# Nanobody variants against ribosomal protein bL21

The target is large ribosomal subunit protein bL21 from Pseudomonadota.

Target sequence: MFAVIETGGKQYRVHQDGVYKVEKLAGNIGDKVSFDQVLMLGGAENVTTVGAPFIKDASVEVEIVEQMKDKKVIVFKKQRRQHYRRKKGHRQQVTLVKVTNIHNK

Starting nanobody, numbered sequentially along the chain: EVQLVESGGGVVQPGGSLRLSCAASGFAVGDNAMYWYRQAAGIERELIASIFRSGTTNYADSVKGRFTISRDNSENTMYLQMNSLRAEDTGLYYCVKVTVIESPWDEDNNVWGQGTLVTVSS

Backbone model:
């Protein structure tokens, strides 16, 4: 069974026991978090359920296993009246989660 | 080259104990999430124990209270202490280096050992 969830403006296709890097979630290592924005469930007896936009009563439970900063992202900006460009480094805060349960009701 | 070698499997009577080892090379066990799976004949693999970089551990309900996952980072080795063994614990036991999936299009690229056989039989 897999689920497609939406969090932090991104979609993730997740399986039981997988470890995923997602946009930062509030919480401490060991905390349980439930995602209720489930777009799709599939793989159980070839049944696929698609939400409109979300599947009612579906959820994905995860456990926070790490809080970290991701790779540096370089932001490039151009000024209108001058040919001036400014670079700055930015590291995204991310959370690693383990999928502990996928609930389809 | 990343490699995992399990050892410590064998034949044991119900109620007995075994300690499995997973010797790692090519990476540091303390820097990675590590799993123990088991597979009984004709059944899909079951995740039974996990240890994360933080030291946080998880267990399947079927083994909770009987099995303990641990690691020794100086020996680069992960362990599974198995106590109060039952016939249903019989199977092939694998250690796994867990890959963190960073984007929706990435595939799971876990590294598996060859497994060590545990037989619980009277």
């Amino acid at each position: 069974m897999f689920a497609v969830i939406e969090t932090g403006g991104k979609q993730y296709r997740v399986h039981q026991d997988g470890v995923y890097k997602v946009e930062k979630l509030a919480g401490n290592i060991g905390d349980k978090v439930s995602f209720d924005q489930v777009l799709m469930l599939g793989g159980a007896e070839n049944v696929t359920t698609v939400g409109a936009p979300f599947i009612k009563d579906a959820s994905v439970e995860v456990e926070i296993v790490e809080q970290m900063k991701d790779k540096k992202v370089i932001v490039f900006k151009k000024q209108r009246r001058q040919h001036y460009r400014r670079k700055k480094g930015h590291r995204q805060q991310v959370t690693l989660v383990k999928v502990t349960n996928i609930h389809n009701k | 080259e990343v490699q995992l070698v399990e050892s410590g499997g064998g034949v044991v009577q119900p109620g007995g104990s075994l300690r499995l080892s997973c010797a790692a090379s090519g990476f540091a066990v303390g820097d990675n999430a590590m799993y123990w799976y088991r597979q009984a004949a004709g059944i899909e693999r079951e995740l039974i124990a996990s240890i994360f970089r933080s030291g946080t551990t998880n267990y399947a309900d079927s083994v909770k209270g009987r099995f303990t996952i641990s690691r020794d980072n100086s020996e680069n080795t992960m362990y599974l202490q198995m106590n109060s063994l039952r016939a249903e614990d019989t199977g092939l036991y694998y250690c796994v280096k867990v890959t963190v999936i960073e984007s929706p299009w990435d595939e799971d690229n876990n590294v598996w050992g060859q497994g060590t056989l545990v037989t619980v039989s009277s």

All structures and binding outcomes described here are computed predictions, not experimental measurements.

## S54D and E102D

The variant with S54D in CDR2 and E102D in CDR3 may well bind less tightly than the starting design, according to the prediction. Originally, binder Ser54 rests against target Ile29, and binder Glu102 forms a salt bridge with target Lys21. The variant cannot be placed reliably on the target, so the effects of adding a negative charge and shortening an existing acidic side chain remain unresolved. The start remains the working design.

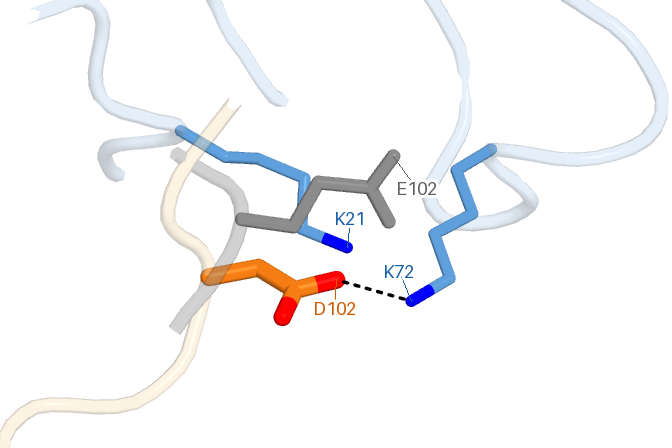
E102D with target Lys21 and Lys72, showing the old side chain in gray, the new one in orange and target residues in blue. These views use one predicted model apiece and draw its polar contacts as dashes; a bond that most other predictions lack is treated as absent in the text.

## F52S

With F52S in CDR2, the binder ends up with worse predicted binding. Its Phe52 lies against target Val65 and Lys98, and a small polar serine probably cannot replace that packing. No dependable binding geometry emerges, and phenylalanine stays.

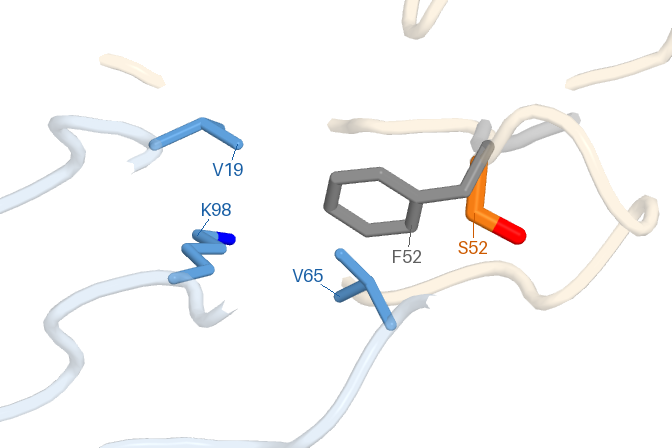
F52S laid onto the earlier design's pose, with target Val19, Val65 and Lys98.

## A33V

Calculations indicate that A33V in CDR1 favors complex formation. Binder Ala33 has no steady target contact, whereas valine just reaches target Val19. The added nonpolar bulk may fill space there, although so light a contact does not fully explain the gain, especially as binder Ser50 loses its hydrogen bond to target Lys98. A33V enters the working design.

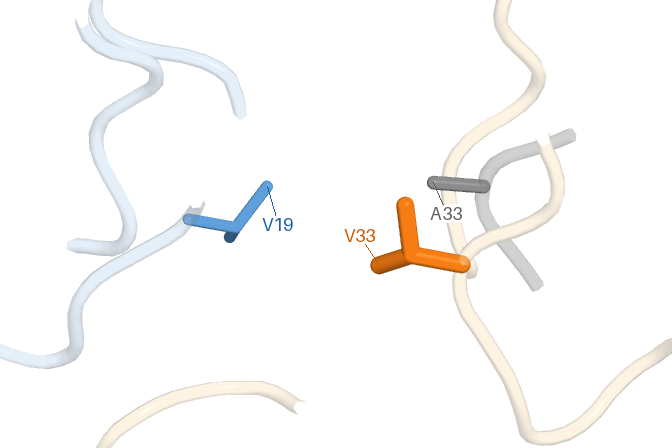
A33V with target Val19.

## I101V

If the binder takes on I101V in CDR3, its engagement with the target is expected to be roughly preserved. Like isoleucine, valine pairs its backbone with those of target Val19 and Lys21 and packs against target Tyr20. Both residues are beta-branched, which probably suits this pairing with a target strand. The working design keeps Ile101.

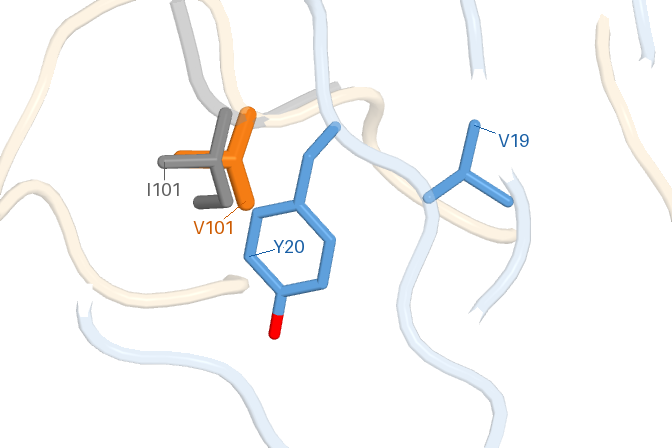
I101V with target Val19 and Tyr20.

## Y35S and E102W

The binder with Y35S in CDR1 and E102W is predicted to bind far less avidly than the working design. Binder Tyr35 normally lies against target Asp17 and hydrogen-bonds to its backbone, while binder Glu102 pairs with target Lys21. Serine probably lacks the reach for the first role, and tryptophan lacks the charge for the second. The modelled complex is uncertain, neither mutation can be singled out, and both are dropped.

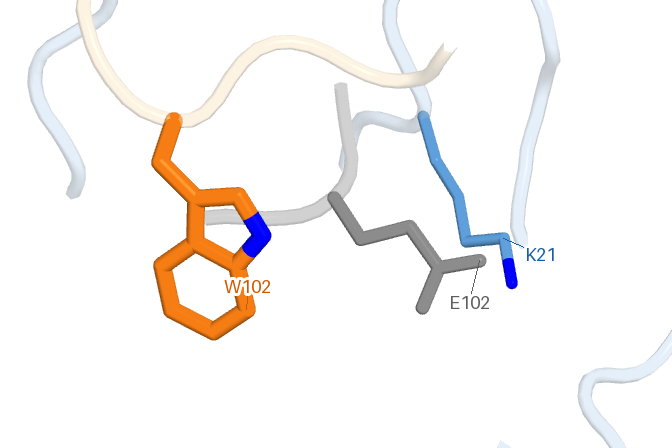
E102W laid onto the earlier design's pose, with target Lys21.

## Y35W

Taken alone, Y35W is predicted to make binding far weaker than in the working design. Tryptophan keeps an aromatic ring, yet the variant has no reliable placement. This suggests that the site at target Asp17 depends on tyrosine's particular size or its hydroxyl, and that aromatic character is not enough. The binder retains Tyr35.

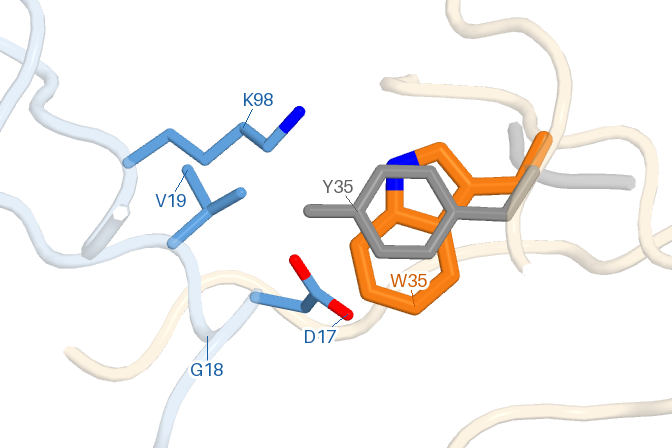
Y35W with target Asp17, Gly18, Val19 and Lys98.

## S54G and E102D

As for S54G with E102D, the modelled binder ends up binding about as well as before. Binder Ser54 only grazes target Val65 and Glu66 in the working design, and glycine makes no steady contact. Binder Asp102 keeps the packing and salt bridge with target Lys21, and binder Ser50 regains its hydrogen bond to target Lys98.

The shorter acid is thus tolerated here. That casts suspicion on S54D in the earlier pair, although that variant also lacks A33V. Neither S54G nor E102D is carried forward.

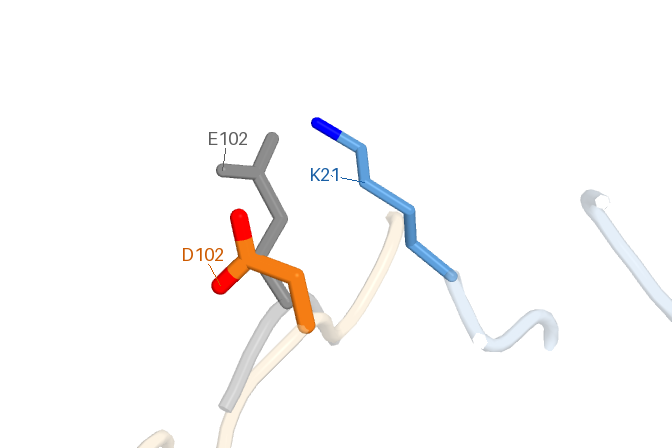
E102D with target Lys21.

## Y35V and I101L

Calculations indicate that Y35V with I101L strongly disfavors complex formation. Valine has no hydroxyl to offer the backbone of target Asp17, and leucine reshapes the side chain that meets target Tyr20. Either could contribute, and the predicted structure is too uncertain to distinguish them. Both are set aside.

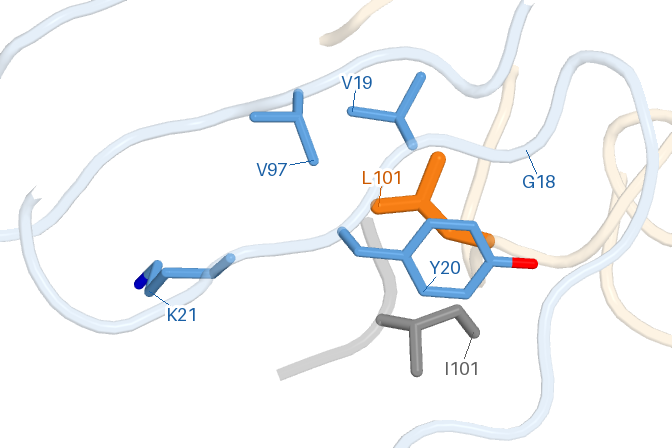
I101L laid onto the earlier design's pose, with target Gly18, Val19, Tyr20, Lys21 and Val97.

## P104R

If the binder takes on P104R in CDR3, its predicted engagement stays about the same. Proline and arginine both merely brush target Gln11, so the long, charged side chain appears to find no useful partner. Pro104 remains in the working design.

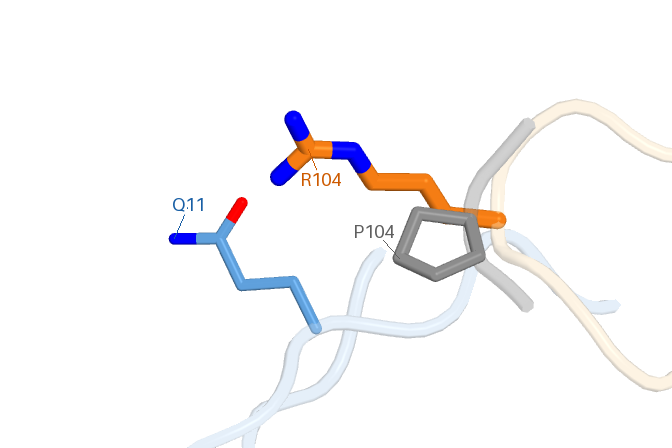
P104R with target Gln11.

## Y35T and V100I

The binder with Y35T and the CDR3 mutation V100I is expected to bind far less avidly than the working design. Binder Val100 sits against target Val19 and Leu96, where isoleucine might crowd the fit, but no trustworthy structure is available to show this. Losing the tyrosine at target Asp17 could be sufficient, given the other variants at position 35. The separate effect of V100I is unknown, and neither mutation is kept.

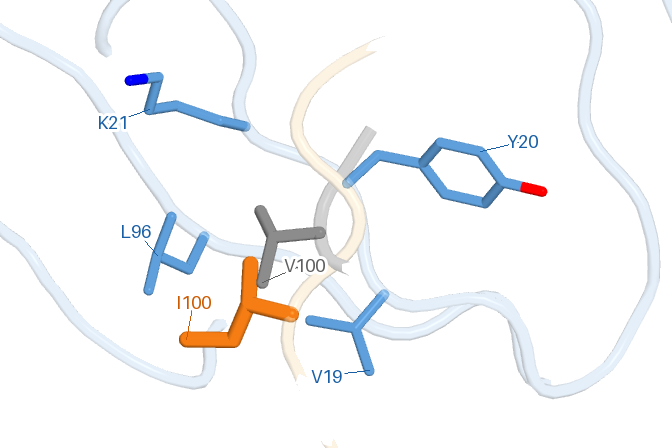
V100I with target Val19, Tyr20, Lys21 and Leu96.

## I101L

On its own, I101L may well loosen binding relative to the working design, the prediction suggests. Binder Ile101 supplies backbone hydrogen bonds to target Val19 and Lys21 and packing on target Tyr20, whereas the leucine variant has no well-defined position. Leucine matches isoleucine in size but branches farther from the backbone. Since valine is tolerated, beta-branching probably matters more here than bulk, and Ile101 stays.

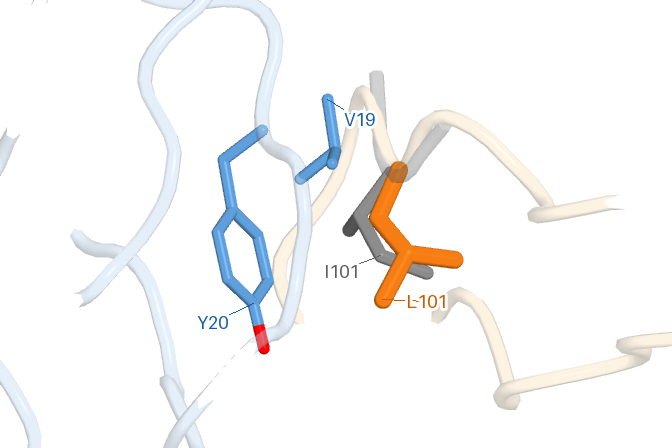
I101L with target Val19 and Tyr20.

## Y35N and F52M

With Y35N and F52M, computed binding ends up far worse. The pair removes the binder rings that lie on target Asp17 and Val65, and no convincing arrangement replaces the old one. Asparagine can form hydrogen bonds but is probably too short to stand in for tyrosine. The contribution of methionine is not isolated, and both mutations are discarded.

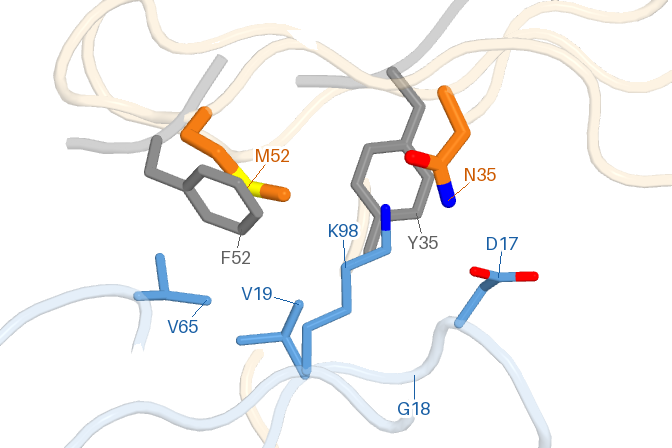
F52M and Y35N with target Asp17, Gly18, Val19, Val65 and Lys98.

## S50R

Calculations indicate that S50R in CDR2 strongly disfavors the complex. Binder Ser50 makes only glancing contact with target Lys98. Arginine would bring bulk and positive charge beside that lysine, so crowding or repulsion is plausible, although the variant's geometry is too uncertain to confirm either. Serine is retained.

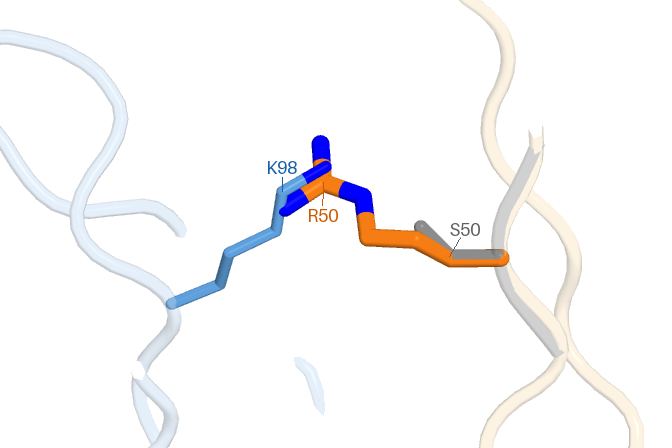
S50R laid onto the earlier design's pose, with target Lys98.

## F52W

If the binder takes on F52W, its engagement is predicted to be largely unchanged. In the working design, Phe52 packs against target Val65, and tryptophan extends this contact to target Ile29, Glu63 and Ile64. However, binder Asn58 loses its hydrogen bonds to target Glu63 and Lys98. The wider packing and the lost polar contacts may offset each other, and Phe52 stays.

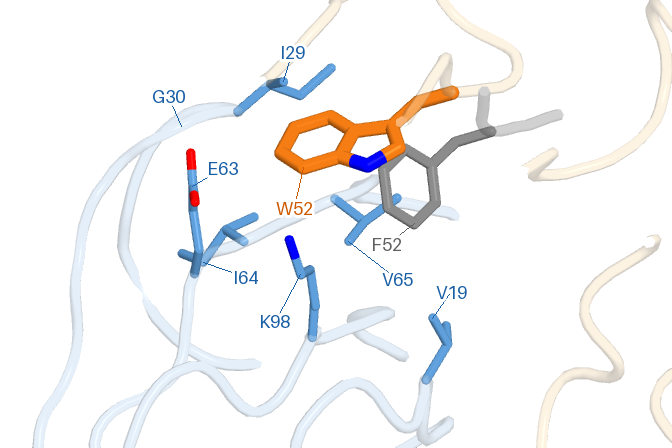
F52W with target Val19, Ile29, Gly30, Glu63, Ile64, Val65 and Lys98.

## F52V and I101Q

The binder with F52V and I101Q is expected to bind much less avidly than the working design. Valine offers less surface to target Val65, while glutamine puts a flexible polar side chain where isoleucine meets target Tyr20. Both could weaken packing, but the complex is not modelled with confidence and their shares are unknown. Neither is adopted.

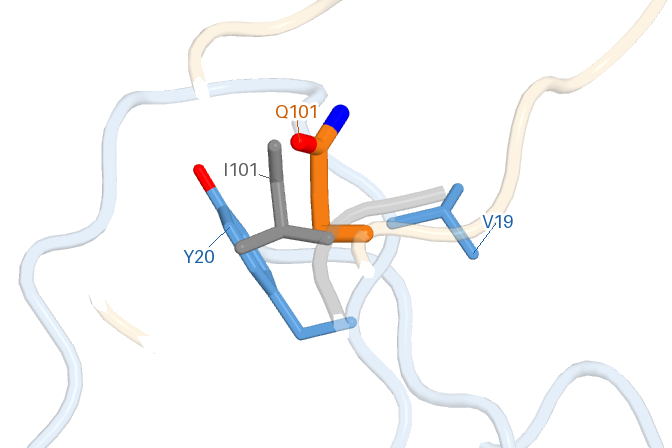
I101Q with target Val19 and Tyr20.

## R53L

Taken alone, R53L in CDR2 is predicted to make binding far tighter than in the working design. Binder Arg53 forms a salt bridge with target Glu66. Leucine gives this up, packs against target Leu96 and makes a backbone hydrogen bond to Glu66. Its binder neighbours also engage that glutamate: Phe52 packs on it, and Ser54 hydrogen-bonds to it through both backbone and side chain.

A nonpolar residue at position 53 appears to let the loop settle against the target, which may be worth more than the salt bridge. R53L joins A33V in the working design.

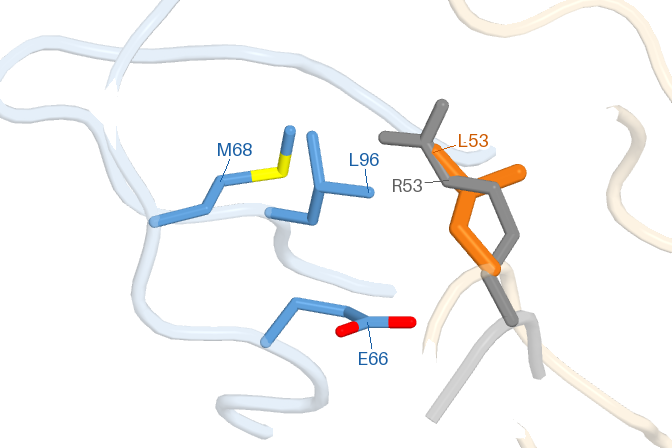
R53L with target Glu66, Met68 and Leu96.

## L53Y and P104I

As for L53Y with P104I, the binder ends up with better predicted binding. Binder Tyr53 keeps the backbone hydrogen bond to target Glu66 and the packing on Leu96, and also reaches target Met68. Binder Ile104 packs against target Gln11, which proline only brushes, and forms a backbone-to-backbone hydrogen bond with it. Replacing proline frees the backbone and supplies an amide hydrogen, which may permit this pairing. Either mutation or both could account for the gain, and both are carried forward.

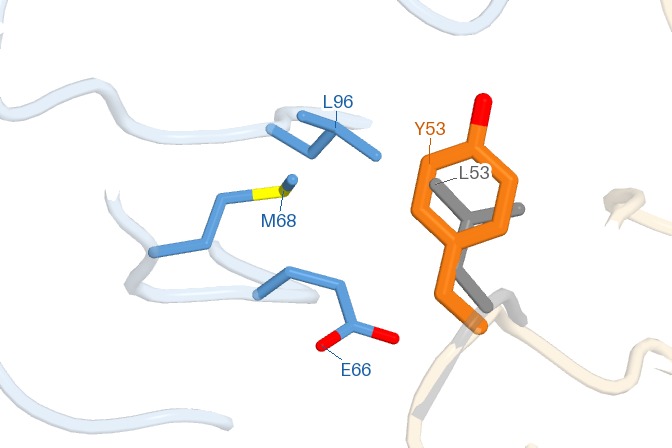
L53Y with target Glu66, Met68 and Leu96.

## Y53N and I104S

Calculations indicate that Y53N with I104S strongly disfavors complex formation. Binder Asn53 loses the packing on target Met68 and Leu96 and scarcely reaches Glu66, while binder Ser104 only grazes target Gln11. Binder Phe52 also loses its packing on Glu66, and Ser54 its hydrogen bonds to it. Although the mutations are not separated, the result suggests that nonpolar side chains help hold the nearby backbone hydrogen bonds in place. Neither is kept.

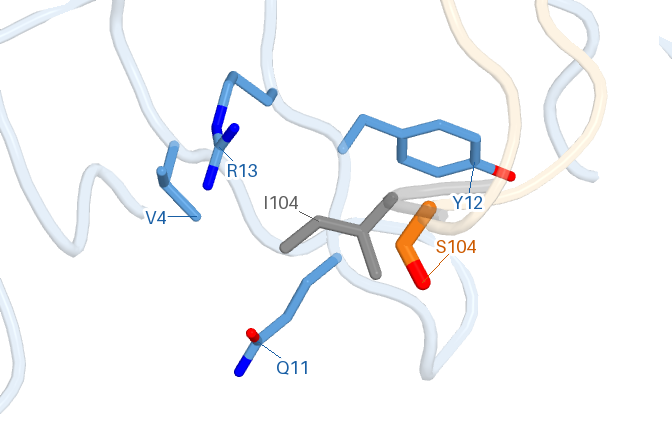
I104S with target Val4, Gln11, Tyr12 and Arg13.

## A33V, R53Y and P104I together

The best design overall differs from the start by A33V, R53Y and P104I. It is predicted to bind far better than the start, with moderate confidence in the modelled interface.

Final sequence: EVQLVESGGGVVQPGGSLRLSCAASGFAVGDNVMYWYRQAAGIERELIASIFYSGTTNYADSVKGRFTISRDNSENTMYLQMNSLRAEDTGLYYCVKVTVIESIWDEDNNVWGQGTLVTVSS

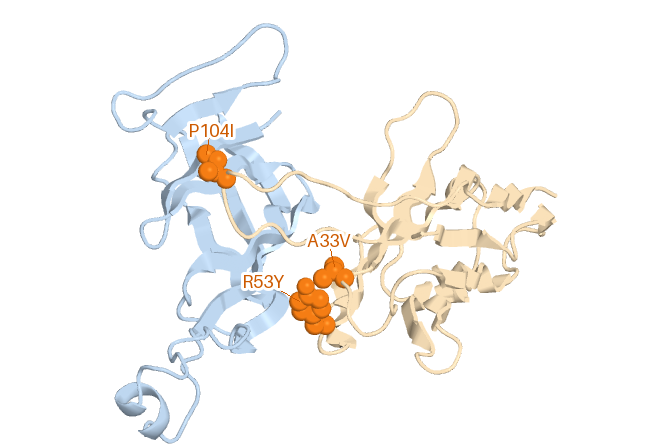
The whole final complex, with the target in pale blue, the binder in pale orange and the side chains that differ from the start as orange spheres.

## What the predictions favor

The predictions favor a binder that combines backbone hydrogen bonds along the target's strands with nonpolar packing beside them. In CDR3, this means a beta-branched isoleucine or valine at 101, pairing with target Val19 and Lys21, and an acid at 102 for the salt bridge to Lys21, although Glu102 also lies near the like charge of target Asp70. Binder Val98 and Val100 cover target Val19, and valine is preferred to alanine at 33 in CDR1. Isoleucine at 104, assessed only alongside Tyr53, extends the backbone pairing to target Gln11.

Binder Tyr35 appears especially hard to replace, and contacts target Asp17 together with framework Tyr37 and Leu47. In CDR2, the predictions favor an aromatic ring at 52 over target Val65, and leucine or tyrosine at 53 against target Leu96. Binder Ser54 then hydrogen-bonds to target Glu66, and binder Asn58 to target Glu63 and Lys98.

The changes to avoid, on these predictions, are replacing Tyr35 and placing arginine at 50, serine at 52 or leucine at 101. Evidence from paired mutations also argues against aspartate at 54 and small polar residues at 53 and 104.